Fitting an antibody to a charged and oily site on a protein adenylyltransferase

This site on a protein adenylyltransferase mixes exposed hydrophobic side chains with acidic and basic ones. A binder has to cover the oily patches without stranding a charge away from water or pressing it against a like charge. The binder here was an antibody Fv, made of heavy and light variable domains. All structures came from a model, and effects on binding were predicted by scoring those interfaces, with nothing measured.

Target sequence: MSVRIFIPKDRIADFCRRHHIRRLSVFGSALREDFREDSDVDILVEFEPGHAPGLLKFARMERELAQLLGGRKVDLRTPEDLSRYFREEVLKEAEVQYAQE

Starting antibody: VH: EVQLVESGGGLVQPGGSLRLSCAASGFSFGDIFMNWVRQAPGKGLEWVGEISFHLFNYTTHYAESVKGRFTISRDDSKNSLYLQMNSLKTEDTAVYYCARLGRIIYSDGDEYWNEAPWGQGTTVTVSS VL: DIVMTQTPLSLSVTPGQPASISCKSSQSLVESDGYSRLNWVLQKPGQSPQRLIYEVSNLDFGVPDRFSGSGSGTDFTLKISRVEAEDVGVYYCMQKRGPPTFGQGTKLEIK

In silico complex, binder last:
């Protein structure tokens, strides 16, 4: 009982393949009991080497992913964006929704 | 346009205090980690500390060389980062940069996040 | 703290020739996701530092493809295939696995 929002797994997998994402995970409040209907969803993505997008494409991905999650605002992040003081904790606690085999 | 502009540097005697500011514009300031990095004259770069954001309860962390003397804070409503420096020592003499250490900007983005993630710096001189 | 050691500390290169900078960490920089937390930063004369490469080998925005990074674990290399006049400055490796620390810097100059 970890993720408190519906994740359309097939659509998420398609999204990840199209955008060269090797792993997509949920973390933050979407894993906790204090998650509300108006809460943002924190998503961690790891791109295939050499395939990370620029700012505009990253923002489009964030909006596309929000649409896939019923219009809920998504805060899209990468491990590089996380402080070392939180990165390992987030990586361990995040609930994987898509991973390349 | 993404900008980070530091201010508040100056000349101060050992044992004195200064407060540095960093004004941010052109991005969502309240959702990122912010850092202070310094560079002593003719020397390399040294990380000073960080402050998190609302997701991580605004927790701060500091380099051992400044712990207990420096305090990082932020005001997200003003897109501003601060460094309060107390009990200054001559070895704190440096150019101080505010910086984003984690944002990724990629070659095929066709859009410019072409500004350095670091500000222009503000000079602090601690001298008798 | 993780100590970062760069070699050489100074390079003087003829334009058009390659350059290589080595960076060694006192501890492995690999984290649980399999990636090493090693960045390269360039400070051009009179300018503030700018990130060049993140996570060993990923070029930052606007960085020419004549720059490349490689390595893993504790040993890392920045290469410039053909040095140009605009490449002068001080190159720092930086690790983010622990509290961030920088190498001593490598000053690149044109002969």

Numbering runs sequentially along each chain and follows no antibody scheme. Residues marked heavy or light belong to the antibody. Each variant was built on and compared with the incumbent, the best design up to that point.

1. Heavy F33T/L101I/I104L was combined with light E55I. Heavy F33 had rested against target D81, L82, S83 and F86, while heavy L101 grazed target E80 and heavy I104 had no steady partner. Light E55 lay near the like-charged target E80. The variant scored far below the starting design, and the model could not place it reliably. Losing the broad phenylalanine ring was a plausible cause, though no swap was isolated.

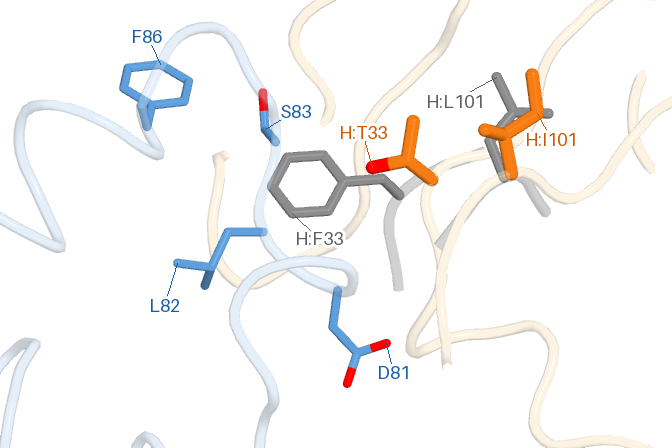
Heavy F33T/L101I is shown beside target D81, L82, S83 and F86, with old side chains gray, new ones orange and target residues blue. Each close-up shows one of several predicted models, with close polar atoms joined by dashes; the description keeps to bonds found in a majority of the models.

2. Heavy F56Y/E111R altered a CDR-H2 ring that touched target L82, F86 and V90, and a CDR-H3 glutamate that lay against target L56. The predicted loss was large, with no dependable pose. A hydroxyl may have been costly in that oily patch, although the charge reversal could also have mattered.

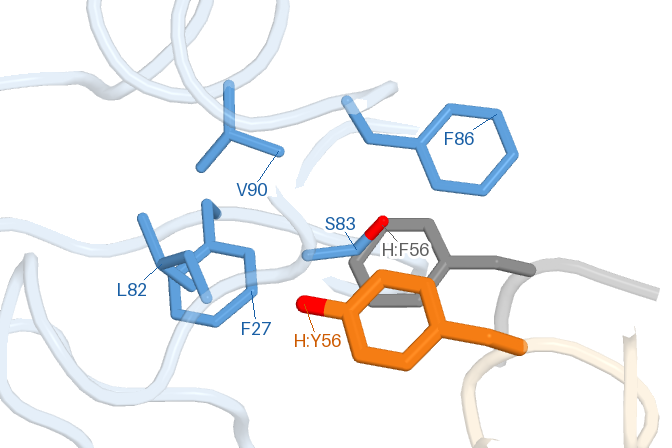
Heavy F56Y is shown among target F27, L82, S83, F86 and V90.

3. Heavy G102A/Y106W came with light R37Q/N58R. Heavy G102 had skimmed target E80 and D81, and heavy Y106 had covered target P53. Light R37 leaned on target R87 despite their shared charge, and light N58 hydrogen-bonded to the target G50 backbone. By the model, this variant was far less likely to bind. Its placement was uncertain, so crowding by the larger side chains remained a guess.

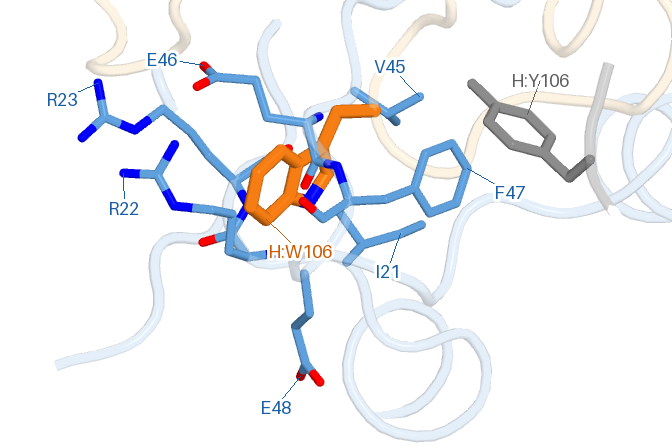
Heavy Y106W, laid onto the earlier design's pose, appears near target R22, E46 and F47.

4. Heavy Y106Q and light S32W replaced the tyrosine on target P53 and a serine at the edge of target E88 and L91. Together they were predicted to diminish binding sharply. No trustworthy complex emerged to show whether the lost ring or the added bulk mattered more.

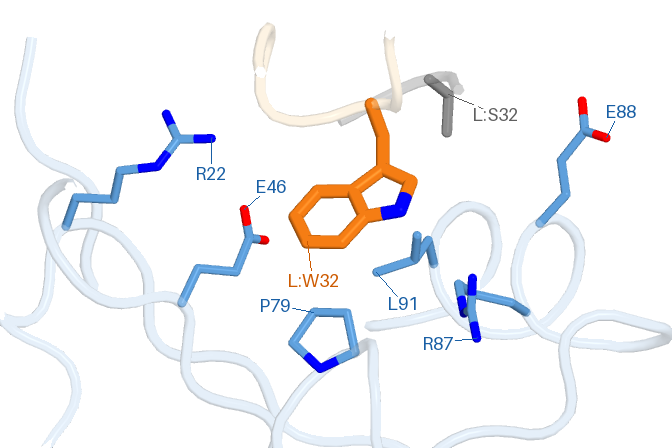
Light S32W is shown with target R87, E88 and L91.

5. Heavy F33P and light Y35N exchanged the ring lying across target D81, L82, S83 and F86 and a tyrosine resting on target R22. The variant scored far below the incumbent and found no reliable orientation. Proline offers no aromatic face and restricts the backbone, either of which could have unsettled CDR-H1.

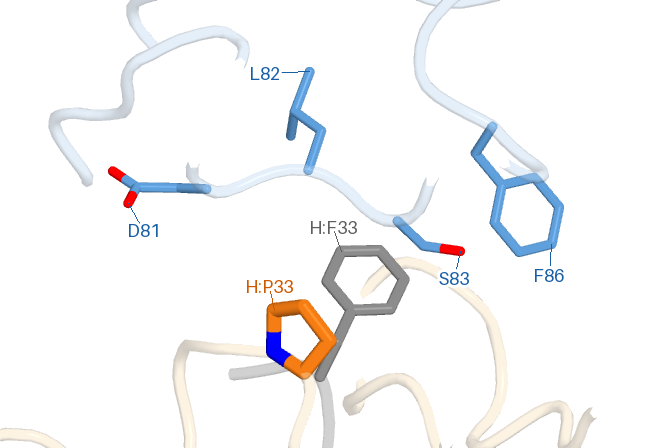
Heavy F33P is shown against target D81, L82, S83 and F86.

6. Heavy S52A/W113S changed a CDR-H2 serine that just reached target F86 and a CDR-H3 tryptophan that lay on target L55. The result was a predicted gain, and this variant became the incumbent. Heavy A52 now sat against target F86, while heavy S113 only brushed target L55. Light E55 moved against target E80, and some contacts disappeared, including the bond from light N58 to target G50. Removing a hydroxyl beside an aromatic ring may have helped, as might shedding the bulky tryptophan.

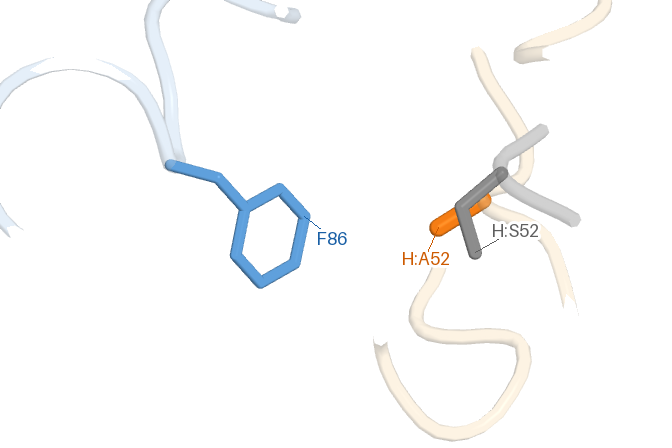
Heavy S52A is shown next to target F86.

7. Heavy D108T and light D33I each removed an acid. Heavy D108 had no regular partner, whereas light D33 touched target P79, bonded through its backbone to target R22 and sat near the acidic target E46. Binding was predicted to fall steeply, and no pose was dependable. Any relief of repulsion was apparently outweighed, perhaps because an aspartate helped shape its loop.

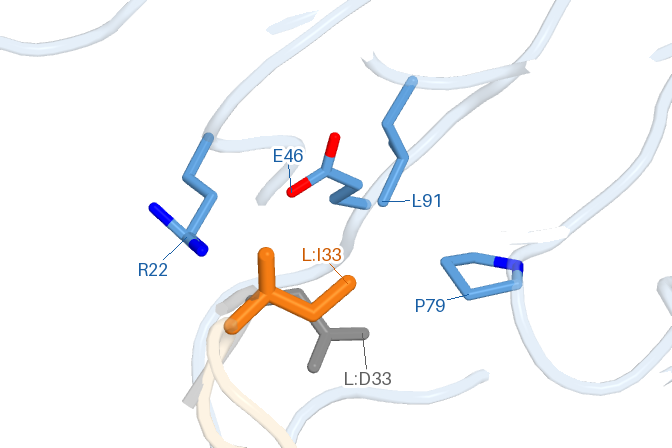
Light D33I is shown with target R22, E46, P79 and L91.

8. Heavy I105R/Y112F, both in CDR-H3, replaced an isoleucine with no lasting contact and a tyrosine on target L55. This variant scored above the incumbent and took its place. Heavy R105 formed salt bridges with target E62 and D75, though it also approached target R77. Heavy F112 settled on target L56 and A59, and light P99 left target R84. Both charge pairing and a less polar ring on the hydrophobic helix could have contributed.

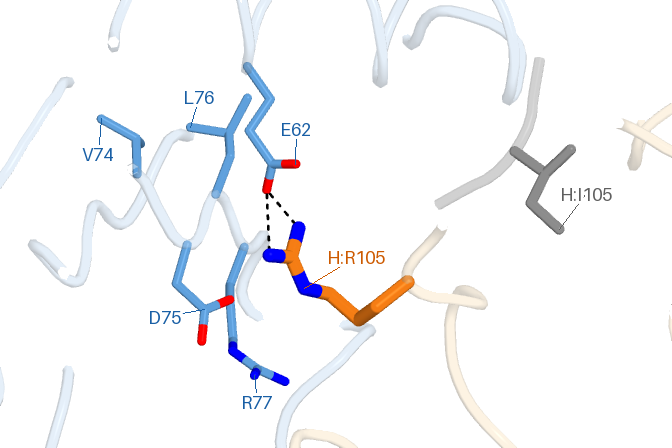
Heavy I105R is shown near target E62, D75 and R77, with the old binder laid onto the new pose.

9. Heavy D31K/I104L/R105I was joined by light Y35N. Heavy D31 had bonded through its backbone to target R77 while sitting near the acidic target D75. Heavy I104 grazed target L55, heavy R105 paired with target E62 and D75, and light Y35 bonded to the target F47 backbone. The model judged the variant more likely to bind, making it the incumbent. Heavy K31 kept the backbone bond and formed salt bridges with target D40 and D75, despite nearby target K73. The restored heavy I105 lay against target D75 and R77, while heavy L104 and light N35 had no steady partners. Turning repulsion into attraction at heavy position 31 plausibly made up for the lost arginine.

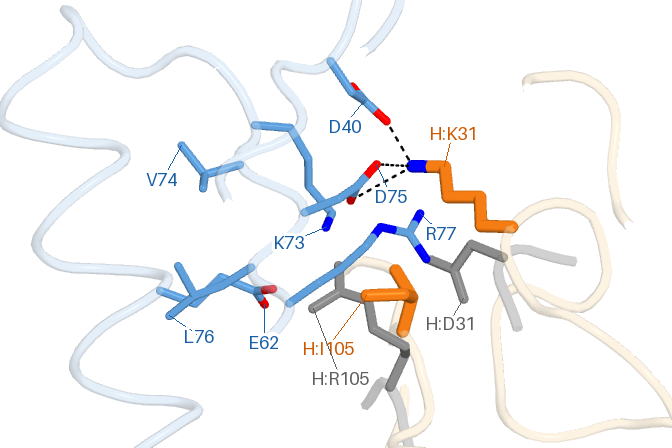
Heavy D31K/R105I is shown with target D40, E62, K73, D75 and R77.

10. Heavy F33G was paired with light K96Y. The phenylalanine had covered target L82, S83 and F86. The CDR-L3 lysine had held target E80 by a salt bridge and a hydrogen bond, while its backbone bonded to target R87. A large predicted loss followed, without a credible pose. Stripping away both a packing surface and a charge pair was the likely reason.

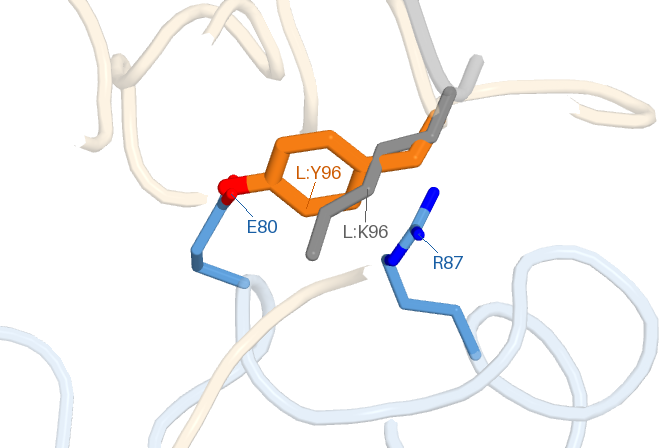
Light K96Y, laid onto the earlier design's pose, appears beside target E80 and R87.

11. Heavy K31D/F33L changed the lysine paired with target D40 and D75 and the ring on target L82, S83 and F86. The variant scored far below the incumbent and could not be positioned with confidence. Aspartate would have faced the target's acids, and leucine, though hydrophobic, may have been a poor substitute for a flat ring.

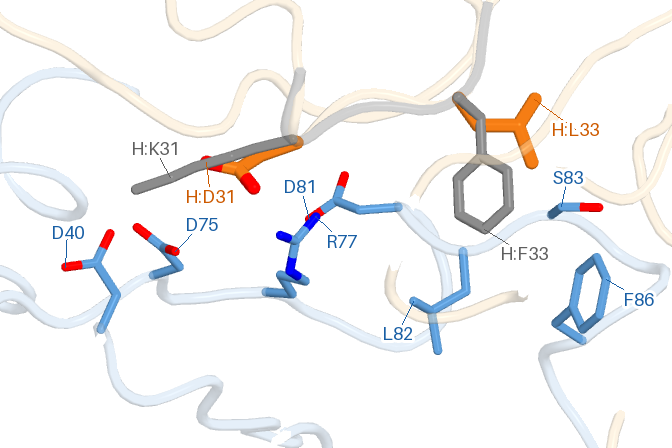
Heavy K31D/F33L, laid onto the earlier design's pose, appears with target D40, D75, L82, S83 and F86.

12. Heavy S113E and light K96H replaced a serine skimming target L55 and the lysine paired with target E80. These swaps were predicted to diminish binding greatly. Light H96 still hydrogen-bonded to target E80 but made no salt bridge, and heavy E113 found no stable partner. The pose shifted, adding contacts with target R84 while parting heavy K31 from target D40. Histidine, shorter and mostly neutral, probably could not stand in for lysine.

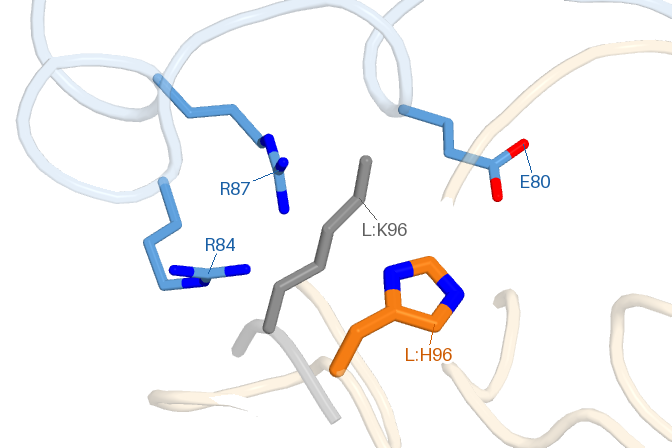
Light K96H is shown with target E80, R84 and R87.

13. Heavy F53D/I105R/E115I came with light D33F. Heavy F53 had rested on target R77, and heavy I105 on target D75 and R77. Heavy E115 had no steady contact, and light D33 lay near target E46. By the model, binding became far less likely. Heavy D53 formed a salt bridge with target R77, heavy R105 bonded to the backbone of target G50 and L55, and light F33 met target P79 and R87. However, the antibody had moved, and heavy K31 lost target D40. Attractive local contacts may have come at the expense of the overall fit.

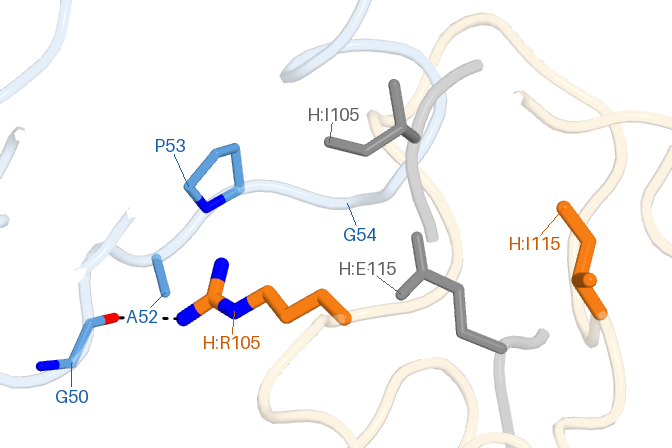
Heavy I105R/E115I is shown near target G50, A52, P53 and G54, with the old binder laid onto the new pose.

14. Heavy F56Y and light F61P altered two phenylalanines, the first on target F86 and V90 and the second on target L55 and L56. The variant scored far below the incumbent. In a shifted pose, heavy Y56 kept target F86 but lost V90, and light P61 made no lasting contact. Poorer coverage of both hydrophobic patches was the likely cost.

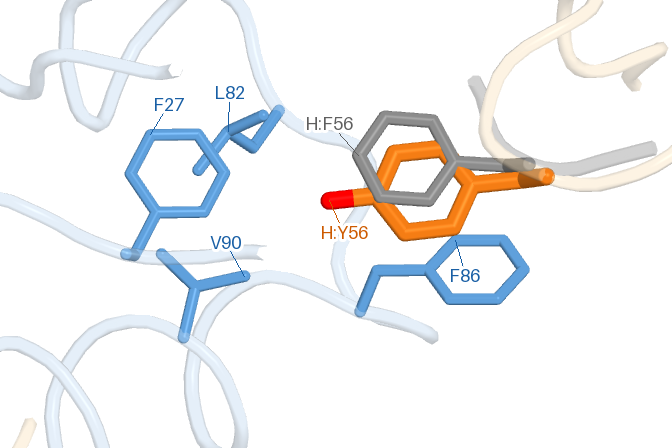
Heavy F56Y is shown among target F27, L82, F86 and V90, with the old binder laid onto the new pose.

15. Heavy L55Y/Y106T changed a leucine that touched target G28 and bonded through its backbone to target R32, and a tyrosine whose backbone bonded to target K73. The model predicted a large loss. Heavy Y55 kept only the target G28 contact, heavy T106 disengaged, and heavy F112 and light F61 both lost target L56. The disturbance seemed to spread beyond the swapped positions.

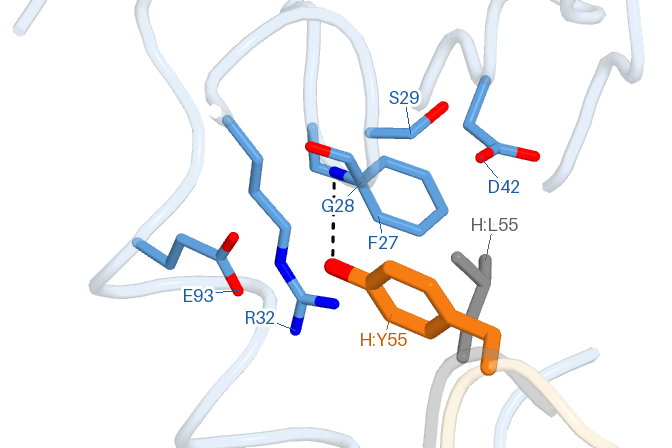
Heavy L55Y is shown with target F27, G28, R32 and D42.

16. Heavy K31D/G102R replaced the lysine bridging target D40 and D75 and a CDR-H3 glycine just within reach of target D81. Predicted binding dropped sharply. Heavy D31 retained only the backbone bond to target R77. Heavy R102 made contacts from target E80 to S83 but approached the positive target R87, and neighboring heavy R103 lost its backbone bond to target D81. Lost salt bridges and crowding probably outweighed the additions.

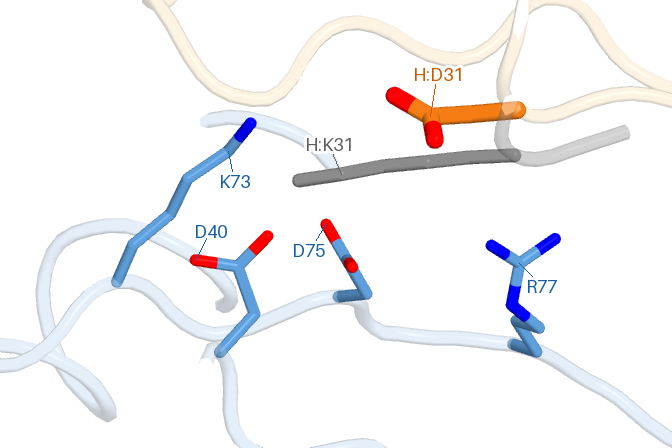
Heavy K31D is shown with target D40, K73, D75 and R77.

17. Light E31K/G98F changed a CDR-L1 glutamate salt-bridged to target R87 and a CDR-L3 glycine grazing target R84. The variant was far less likely to bind, by the model, and had no reliable pose. Lysine would have faced a positive arginine, and phenylalanine may not have fitted where glycine had.

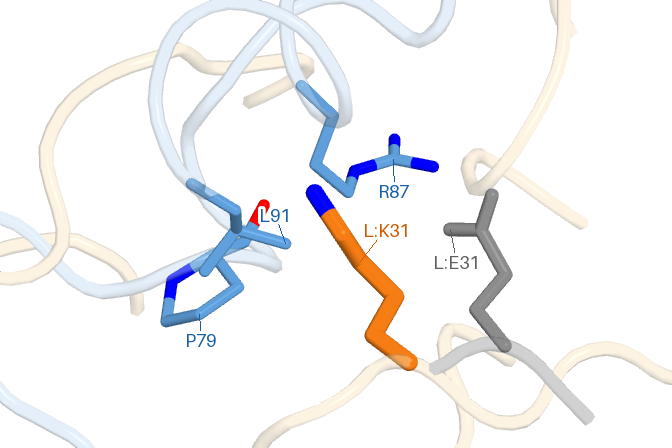
Light E31K, laid onto the earlier design's pose, appears near target P79, R87 and L91.

The best design overall was variant 9, which scored far above the start and had a confidently predicted interface. It differed from the start by heavy D31K/S52A/I104L/Y112F/W113S and light Y35N. Heavy I104L and light Y35N had also appeared in low-scoring variants, a reminder that a group's outcome cannot be assigned to each member.

Final antibody: VH: EVQLVESGGGLVQPGGSLRLSCAASGFSFGKIFMNWVRQAPGKGLEWVGEIAFHLFNYTTHYAESVKGRFTISRDDSKNSLYLQMNSLKTEDTAVYYCARLGRLIYSDGDEFSNEAPWGQGTTVTVSS VL: DIVMTQTPLSLSVTPGQPASISCKSSQSLVESDGNSRLNWVLQKPGQSPQRLIYEVSNLDFGVPDRFSGSGSGTDFTLKISRVEAEDVGVYYCMQKRGPPTFGQGTKLEIK

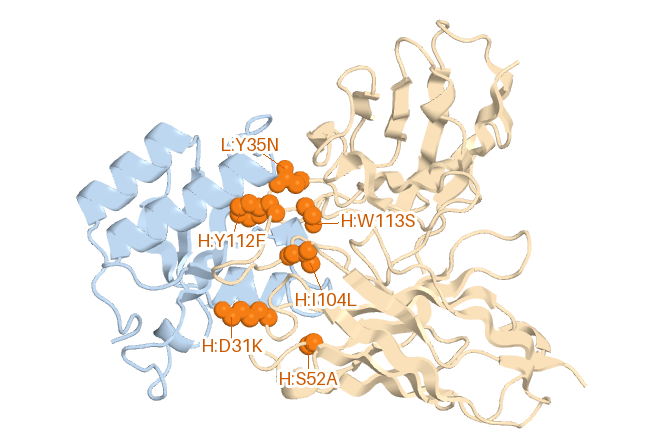
The whole final complex is shown with the target pale blue, the binder pale orange and side chains that differ from the start as orange spheres.

The predictions favored hydrophobic cover for two patches on the target. Around target L82, F86 and V90, that meant phenylalanines at heavy 33 and 56, with a small alanine at heavy 52. On the helix bearing target L55, L56 and A59, it meant phenylalanines at heavy 112 and light 61.

Around those patches, the model favored complementary charges: lysine at heavy 31 for target D40 and D75, arginine at heavy 103 for target D81, lysine at light 96 for target E80, and glutamate at light 31 for target R87. The best design also kept heavy F53 and I105 against target R77, along with heavy L55 and Y106, whose backbones bonded to target R32 and K73.

The predictions argued against removing the ring at heavy 33, adding a hydroxyl at heavy 56, replacing heavy Y106 or light D33, enlarging the glycines at heavy 102 and light 98, and neutralizing or reversing the charges at heavy 31, light 31 and light 96. Because swaps always came in groups, each of these preferences is an inference. New contacts were not enough to raise predicted binding when they came with a displaced pose.